# Fitting a nanobody to a CheW-like domain

A binder for this bacterial CheW-like domain-containing protein faced a mixed chemical problem. The site interleaved valines and leucines with acidic and basic side chains, and much of it lay along strands. Covering the greasy parts could shed ordered water, but any polar group buried along the way would need a new partner.

Target sequence: MNRSAQLLVFTLDEQRYALSLDLVERVVRAVAVTPLPDAPEIVLGIINVQGRIVPVINMRNCFRLQDKKLRPSDQFIILATARRTFALAVDAVLGVVKCPSGGVVSTGDILPRMERVEGVMILADGMILISDIEKILSLGDETALNDRLKEFGDLNAEVGDELPEQVNEQ

Starting nanobody (VHH): QVQLQESGGGLVQPGGSLRLSCAASGFTISDYPMRWYRQAPGEEREFVAFILNFGDLKNYADSVKGRFTISRDNGKNTLYLQMNSLKPEDTAVYFCVALIEGGTWSWGQGTQVTVSS

Predicted structure:
Amino acid sequence: MNRSAQLLVFTLDEQRYALSLDLVERVVRAVAVTPLPDAPEIVLGIINVQGRIVPVINMRNCFRLQDKKLRPSDQFIILATARRTFALAVDAVLGVVKCPSGGVVSTGDILPRMERVEGVMILADGMILISDIEKILSLGDETALNDRLKEFGDLNAEVGDELPEQVNEQ
Amino acid sequence: QVQLQESGGGLVQPGGSLRLSCAASGFTISDYPMRWYRQAPGEEREFVAFILNFGDLKNYADSVKGRFTISRDNGKNTLYLQMNSLKPEDTAVYFCVALIEGGTWSWGQGTQVTVSS
């Protein structure tokens, strides 16, 4: 039980967001994303992380922000949840903050339309939107994604390994 | 095979210093965030320090901030925890920890630190 949970802070545009540090496998520079045909809209595509095929989530789509083309300066946060490993495409990782006791306001009270935000940390210099990682992929999205990944894997097996490793230390 | 081996613990007087080491094998520590946790007898494991694999971002529990420093030597594939101004409440088994390979938490065996007058 951790009342002082540590949060990794990232940005999309000028807005700060956060997620549990316990889920963070690694942070890397953005690499080219391979499109995954017929994947859920929230999925940008896939990348190869040391032999694992990892879906990349369009965080702008998650928060209903204007789409932007991935840039070399963008970063991927690779998360390991109980259900799966996936990557979040973000503008930049800023740092880590401690989630204060009583400093988080539930979104139901203030931001009722922010489905993928579990709370807001209000600070003197603005706010940080705490992401609800479990709500990023719906069960329907998970099923569709699994089907597309299986099809991708079957095709690679028939024609050989097509996707080179894209994520190493840089 | 991923392995983490801590060393450098021991008995020290209050106000003293220790440097813990964690030798890693089976993976490259510069590729992954590395963490220190500790566990006092009868207590839950407690976060101590974190170092991100990207940039030089570090984070500490409030109870150790300003006294402990996490670092790594990528050439030796080794993580460190420099502990200064030690207090009796720092007495614990200290663990080196990584989350790697699709969500697997890898823990070292731990090294005992005892701060006693």

Residues are numbered sequentially along each chain, not by an antibody scheme. The structures and the binding verdicts drawn from their interfaces were all computed, not measured. Each candidate was an edit of the best nanobody so far, called the reference, and was compared with it.

## 1. W105R

W105R, in CDR3, was predicted to weaken binding. Trp105 had rested against target Asp22, whereas the arginine variant could not be placed on the target with confidence. Arginine might seem a natural partner for aspartate, but without a reliable structure the cause of the setback remained open. The starting design stayed the reference.

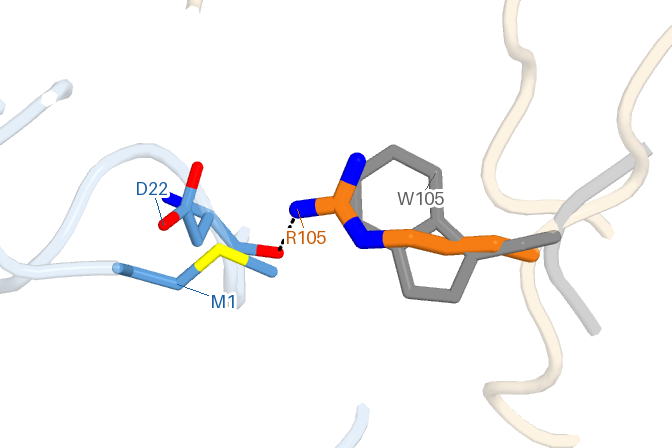
W105R near target Met1 and Asp22, with the old side chain gray, the new one orange and target residues blue. Only one of the repeated predictions is pictured each time, with dashes for its possible hydrogen bonds; the text follows the consensus of the predictions, so the two can differ.

## 2. G55P

A large gain in binding was predicted for G55P, in CDR2. Gly55 had made no consistent contact, while proline settled against target Val93. Its ring offered a nonpolar surface suited to valine and may also have stiffened the loop, reducing the cost of ordering it on binding. The gain came despite the loss of a salt bridge between binder Asp31 and target Arg26. This candidate became the reference.

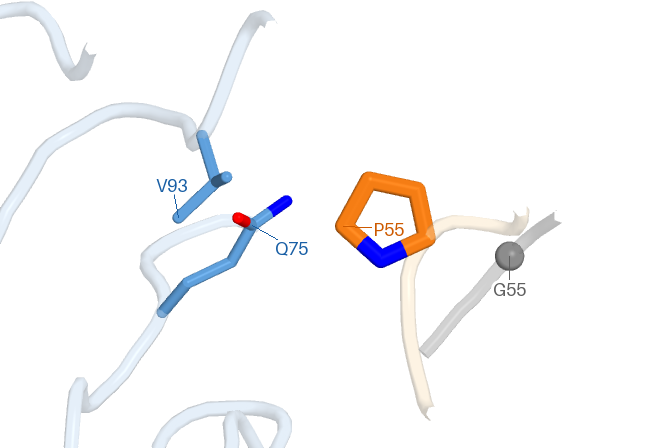
G55P with target Gln75 and Val93.

## 3. L57I

L57I, also in CDR2, was predicted to be advantageous. Leucine had lain against target Leu94 and Gly95; isoleucine kept those neighbours and reached Val93 too. Elsewhere, binder Thr28 picked up contact with target Glu169. Isoleucine branches closer to the backbone than leucine does, which may have suited the strand in this setting, though the accompanying change left the cause uncertain. The edit was carried forward.

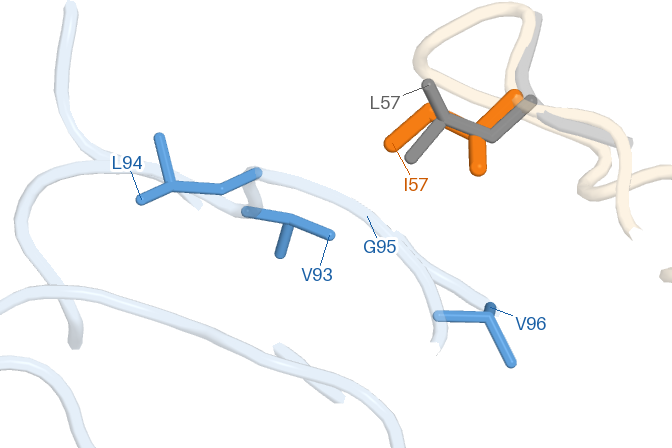
L57I beside target Val93, Leu94, Gly95 and Val96.

## 4. L52R

The prediction for L52R, in CDR2, was severely damaging. Binder Leu52 had packed against target Val27, and with arginine no trustworthy arrangement of the complex emerged. A plausible inference is that a long, charged side chain fitted poorly against this nonpolar patch, where it would give up water without finding a countercharge. Leucine was retained.

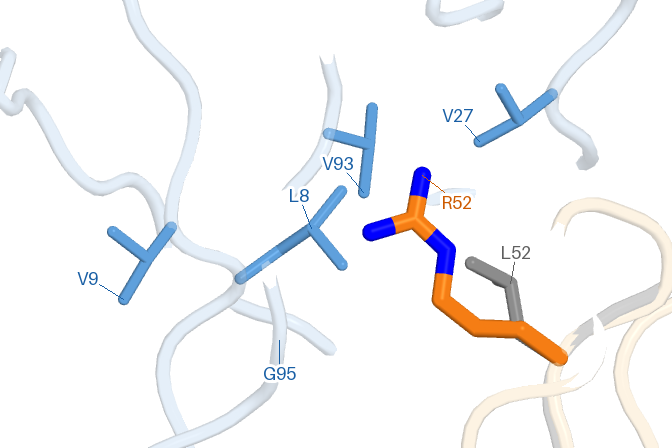
L52R, with the variant laid onto the earlier design's pose, among target Leu8, Val9, Val27, Val93 and Gly95.

## 5. P33A

P33A, in CDR1, was predicted to strengthen binding. Proline had pressed against target Glu25 and Arg26, while alanine formed a backbone-to-backbone hydrogen bond with Glu25. Proline lacks an amide hydrogen, so replacing it restored a donor, which probably helped the loop pair with the target strand.

Binder Asn59 also gained packing against target Gln6, while binder Phe50 lost contact with target Val96 and binder Gly102 lost its backbone hydrogen bond to target Glu25. The new reference carried P33A/G55P/L57I.

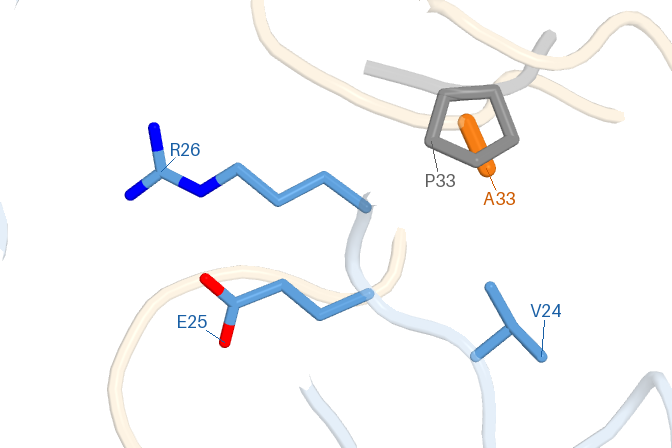
P33A alongside target Val24, Glu25 and Arg26.

## 6. G102A

G102A, in CDR3, was predicted to be tolerated, with no clear change in binding. Glycine had only grazed target Arg52 and Thr85. Alanine packed against target Arg84 and Thr85 and hydrogen-bonded to the latter through its own backbone. However, binder Arg45, Phe47 and Asn59 lost contacts with target Asn2, Ser4 and Gln6, respectively, perhaps cancelling the local gain. The reference stood.

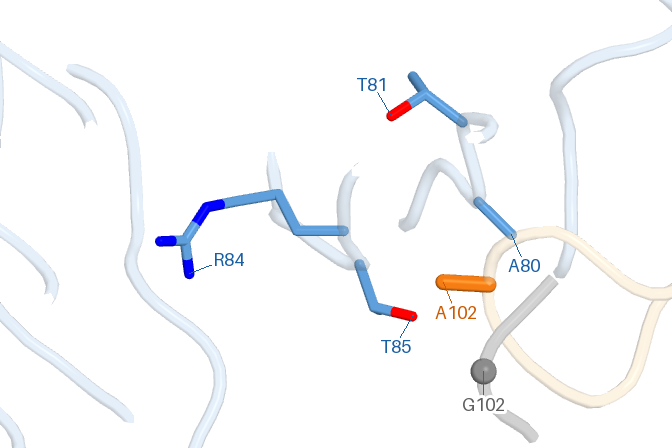
G102A with target Ala80, Thr81, Arg84 and Thr85.

## 7. E101R

Reversing a CDR3 charge with E101R left predicted binding about the same. Both side chains lay against target Arg52, and the new arginine added a salt bridge to target Glu169. Exposed ion pairs often yield little because water already solvates both partners well. Binder Arg45 also lost its backbone bond to target Asn2, and binder Asn59 its packing on target Gln6. Glu101 was kept.

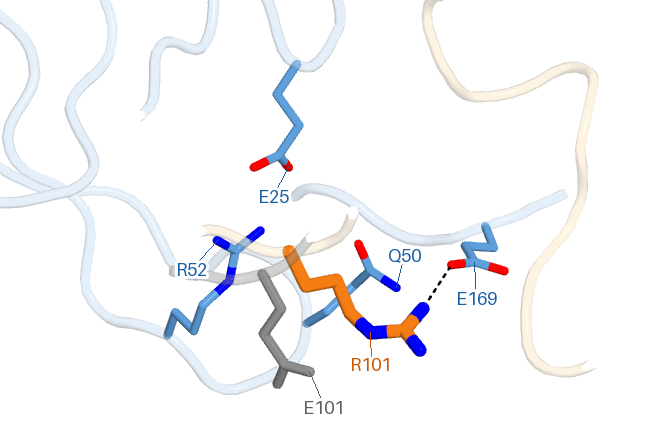
E101R among target Glu25, Gln50, Arg52 and Glu169.

## 8. L99W

L99W, in CDR3, was predicted to be neutral. Tryptophan preserved leucine's packing against target Leu23, Glu25 and Ala80, extended to Thr81 and hydrogen-bonded to the backbone of Asp22. Binder Trp105 bonded to that backbone too, while binder Tyr37 lost contact with target Met1. There was apparently room for a larger ring but no net reward for it, and the edit was not adopted.

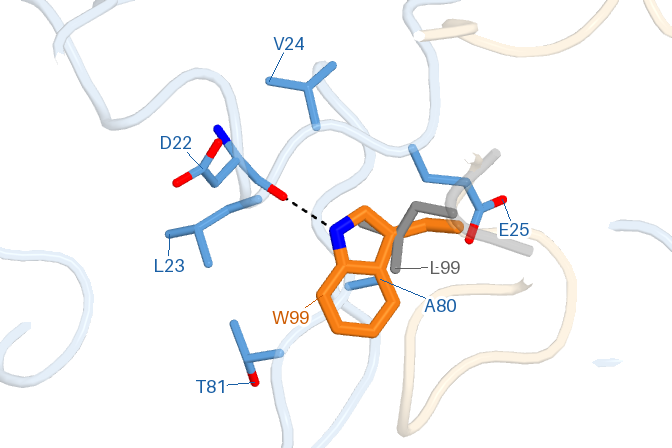
L99W with target Asp22, Leu23, Val24, Glu25, Ala80 and Thr81.

## 9. Y32R

Predicted binding hardly moved with Y32R, in CDR1. Tyrosine had packed against target Glu25 and Arg26 and hydrogen-bonded to Arg26 and Gln50. Arginine kept only the packing on Arg26 and brought like charges close together. The contacts did not explain why this cost so little. The reference was unchanged.

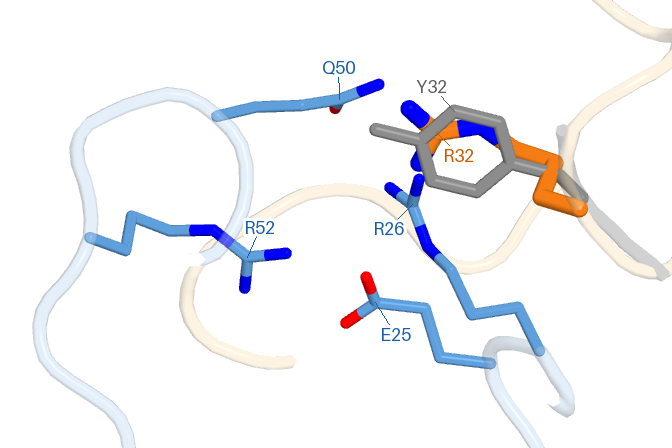
Y32R near target Glu25, Arg26, Gln50 and Arg52.

## 10. Y32E

Y32E, at the same CDR1 position, was predicted to be tolerated, without a gain. Glutamate exchanged tyrosine's packing and hydrogen bonds for a salt bridge to target Arg26, and binder Asp31 gained a backbone hydrogen bond to that arginine. Since aromatic, positive and negative side chains fared alike, charge pairing here seemed to decide little. Tyr32 stayed.

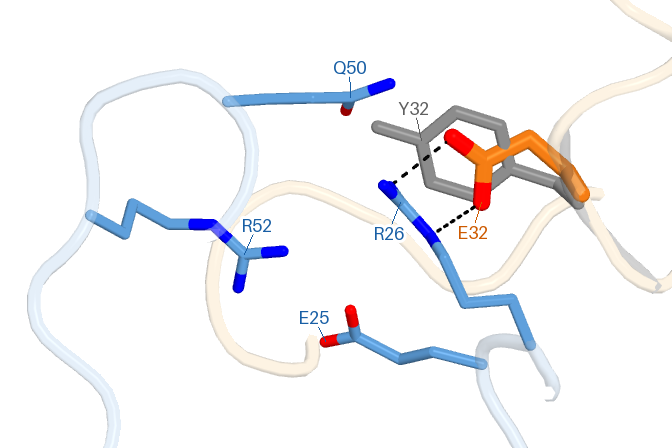
Y32E near target Glu25, Arg26, Gln50 and Arg52.

## 11. T28G

Removing a CDR1 side chain with T28G had no clear effect on predicted binding. Threonine's contact with target Glu169 disappeared, as did that between binder Tyr37 and target Met1. Both involved the ends of the target chain, which are often mobile and may have offered little support. The reference kept Thr28.

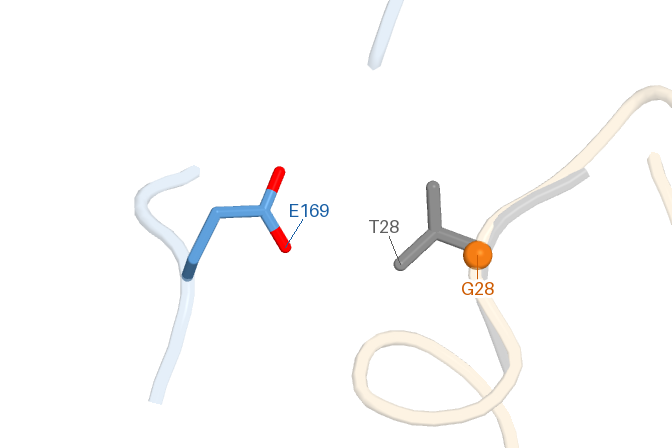
T28G beside target Glu169.

## 12. F54W

F54W, in CDR2, was predicted neither to strengthen nor to weaken binding. Both rings covered target Val27, Val28, Arg29 and Gln75, so the extra bulk found no new partner. Binder Tyr37 and Arg45 lost their contacts with target Met1 and Asn2. Phenylalanine appeared sufficient for this patch and was retained.

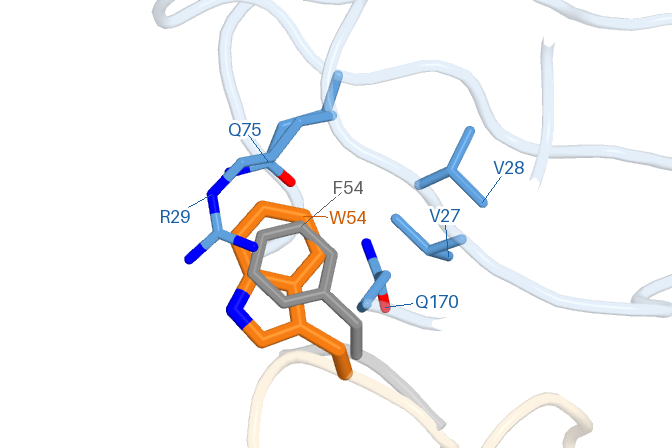
F54W with target Val27, Val28, Arg29, Gln75 and Gln170.

## 13. I57L

I57L, which restored the original CDR2 residue, was predicted to be tolerated, with binding roughly level. Both isomers now packed only against target Gly95. Binder Asp31 no longer sat close to the like charge of target Glu169, and binder Asn59 lost packing on target Gln6. Isoleucine's earlier advantage may have depended on its reach to target Val93, which was absent once the reference carried P33A. Ile57 remained.

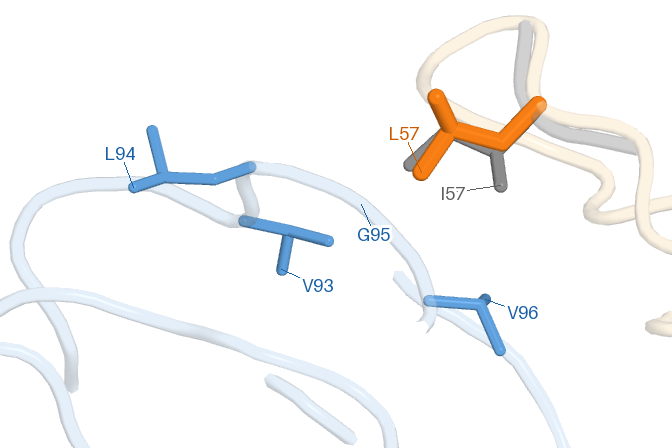
I57L beside target Val93, Leu94, Gly95 and Val96.

## 14. N59S

The prediction for N59S, in CDR2, was neutral. Asparagine had packed against target Gln6 and Val96; the shorter serine kept the valine contact and hydrogen-bonded to Gln6. Binder Tyr37 traded contact with target Met1 for a hydrogen bond to the backbone of target Asn2, while binder Arg45 lost its bond there. Either small polar residue seemed adequate, and the reference held.

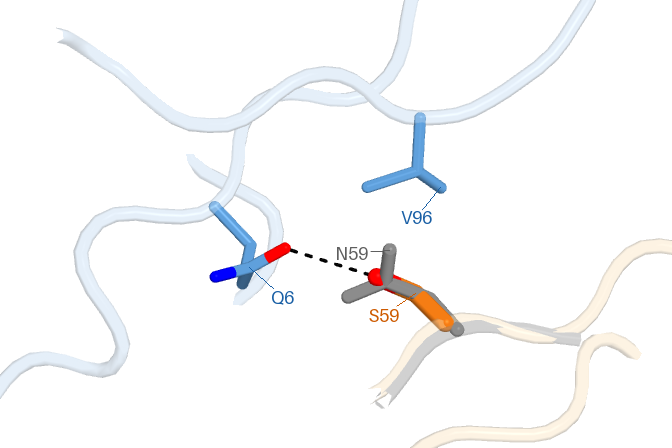
N59S with target Gln6 and Val96.

## 15. W105R

Applied to the current reference, W105R in CDR3 was predicted to be tolerated, with little change in binding. Tryptophan's packing against target Met1 and Asp22 gave way to a hydrogen bond from arginine to the Asp22 backbone. Binder Asn59 gained a hydrogen bond to target Gln6, while binder Tyr37, Arg45 and Phe47 lost contacts near the target's N-terminus.

The same edit had been damaging in candidate 1. Perhaps the improved CDR1 and CDR2 now held the complex in place with less help from tryptophan. The edit was not carried forward.

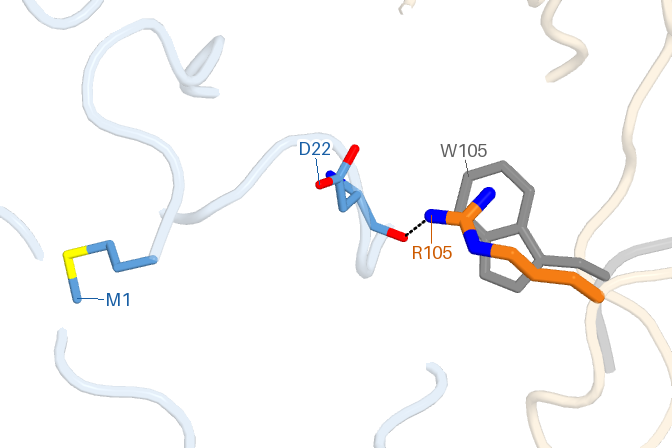
W105R near target Met1 and Asp22.

## 16. F50G

F50G, in CDR2, left predicted binding essentially unchanged. Phenylalanine had touched target Leu21, and glycine made no lasting contact. Binder Leu52 shifted from target Val27 to Leu8, binder Leu99 gained target Val24, and binder Asn59 switched from packing to hydrogen bonding with target Gln6. Binder Glu101 lost contact with target Arg52. This repacking may have compensated for the missing ring. The reference kept Phe50.

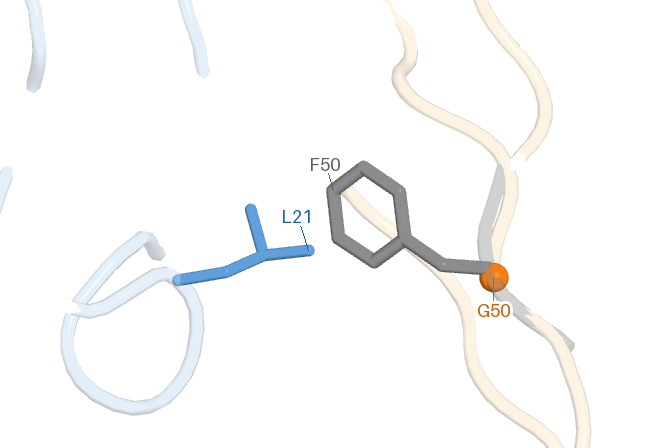
F50G beside target Leu21.

## What this target wants from a binder

The best design carried P33A/G55P/L57I. It had a confidently modelled interface and was predicted to bind far better than the starting nanobody.

Final sequence: QVQLQESGGGLVQPGGSLRLSCAASGFTISDYAMRWYRQAPGEEREFVAFILNFPDIKNYADSVKGRFTISRDNGKNTLYLQMNSLKPEDTAVYFCVALIEGGTWSWGQGTQVTVSS

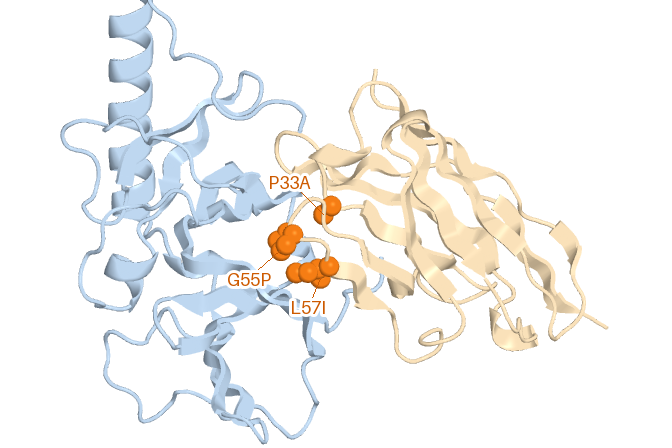
The whole final complex, with the target pale blue, the binder pale orange and side chains that differ from the start shown as orange spheres.

The predictions favored nonpolar CDR2 side chains against the target's strands: proline at 55 on Val93, leucine at 52 on Val27, and isoleucine or leucine at 57 on Gly95. Either aromatic tried at binder position 54 covered target Val27 to Arg29.

They also favored backbone pairing, with alanine at binder position 33 free to bond to target Glu25. Binder Arg35 and Asn53 bonded to the target backbone, and binder Asp62 paired with target Lys98, but these positions were never varied, so their importance remained untested.

Binder positions 28, 32, 50, 59, 99, 101 and 102 accepted the single edits tried, and neither added bulk nor new salt bridges there improved predicted binding. The predictions argued most strongly against arginine at binder position 52, and also against leaving proline at 33 or glycine at 55. They favored keeping Trp105 at least until the rest of the interface was well supported.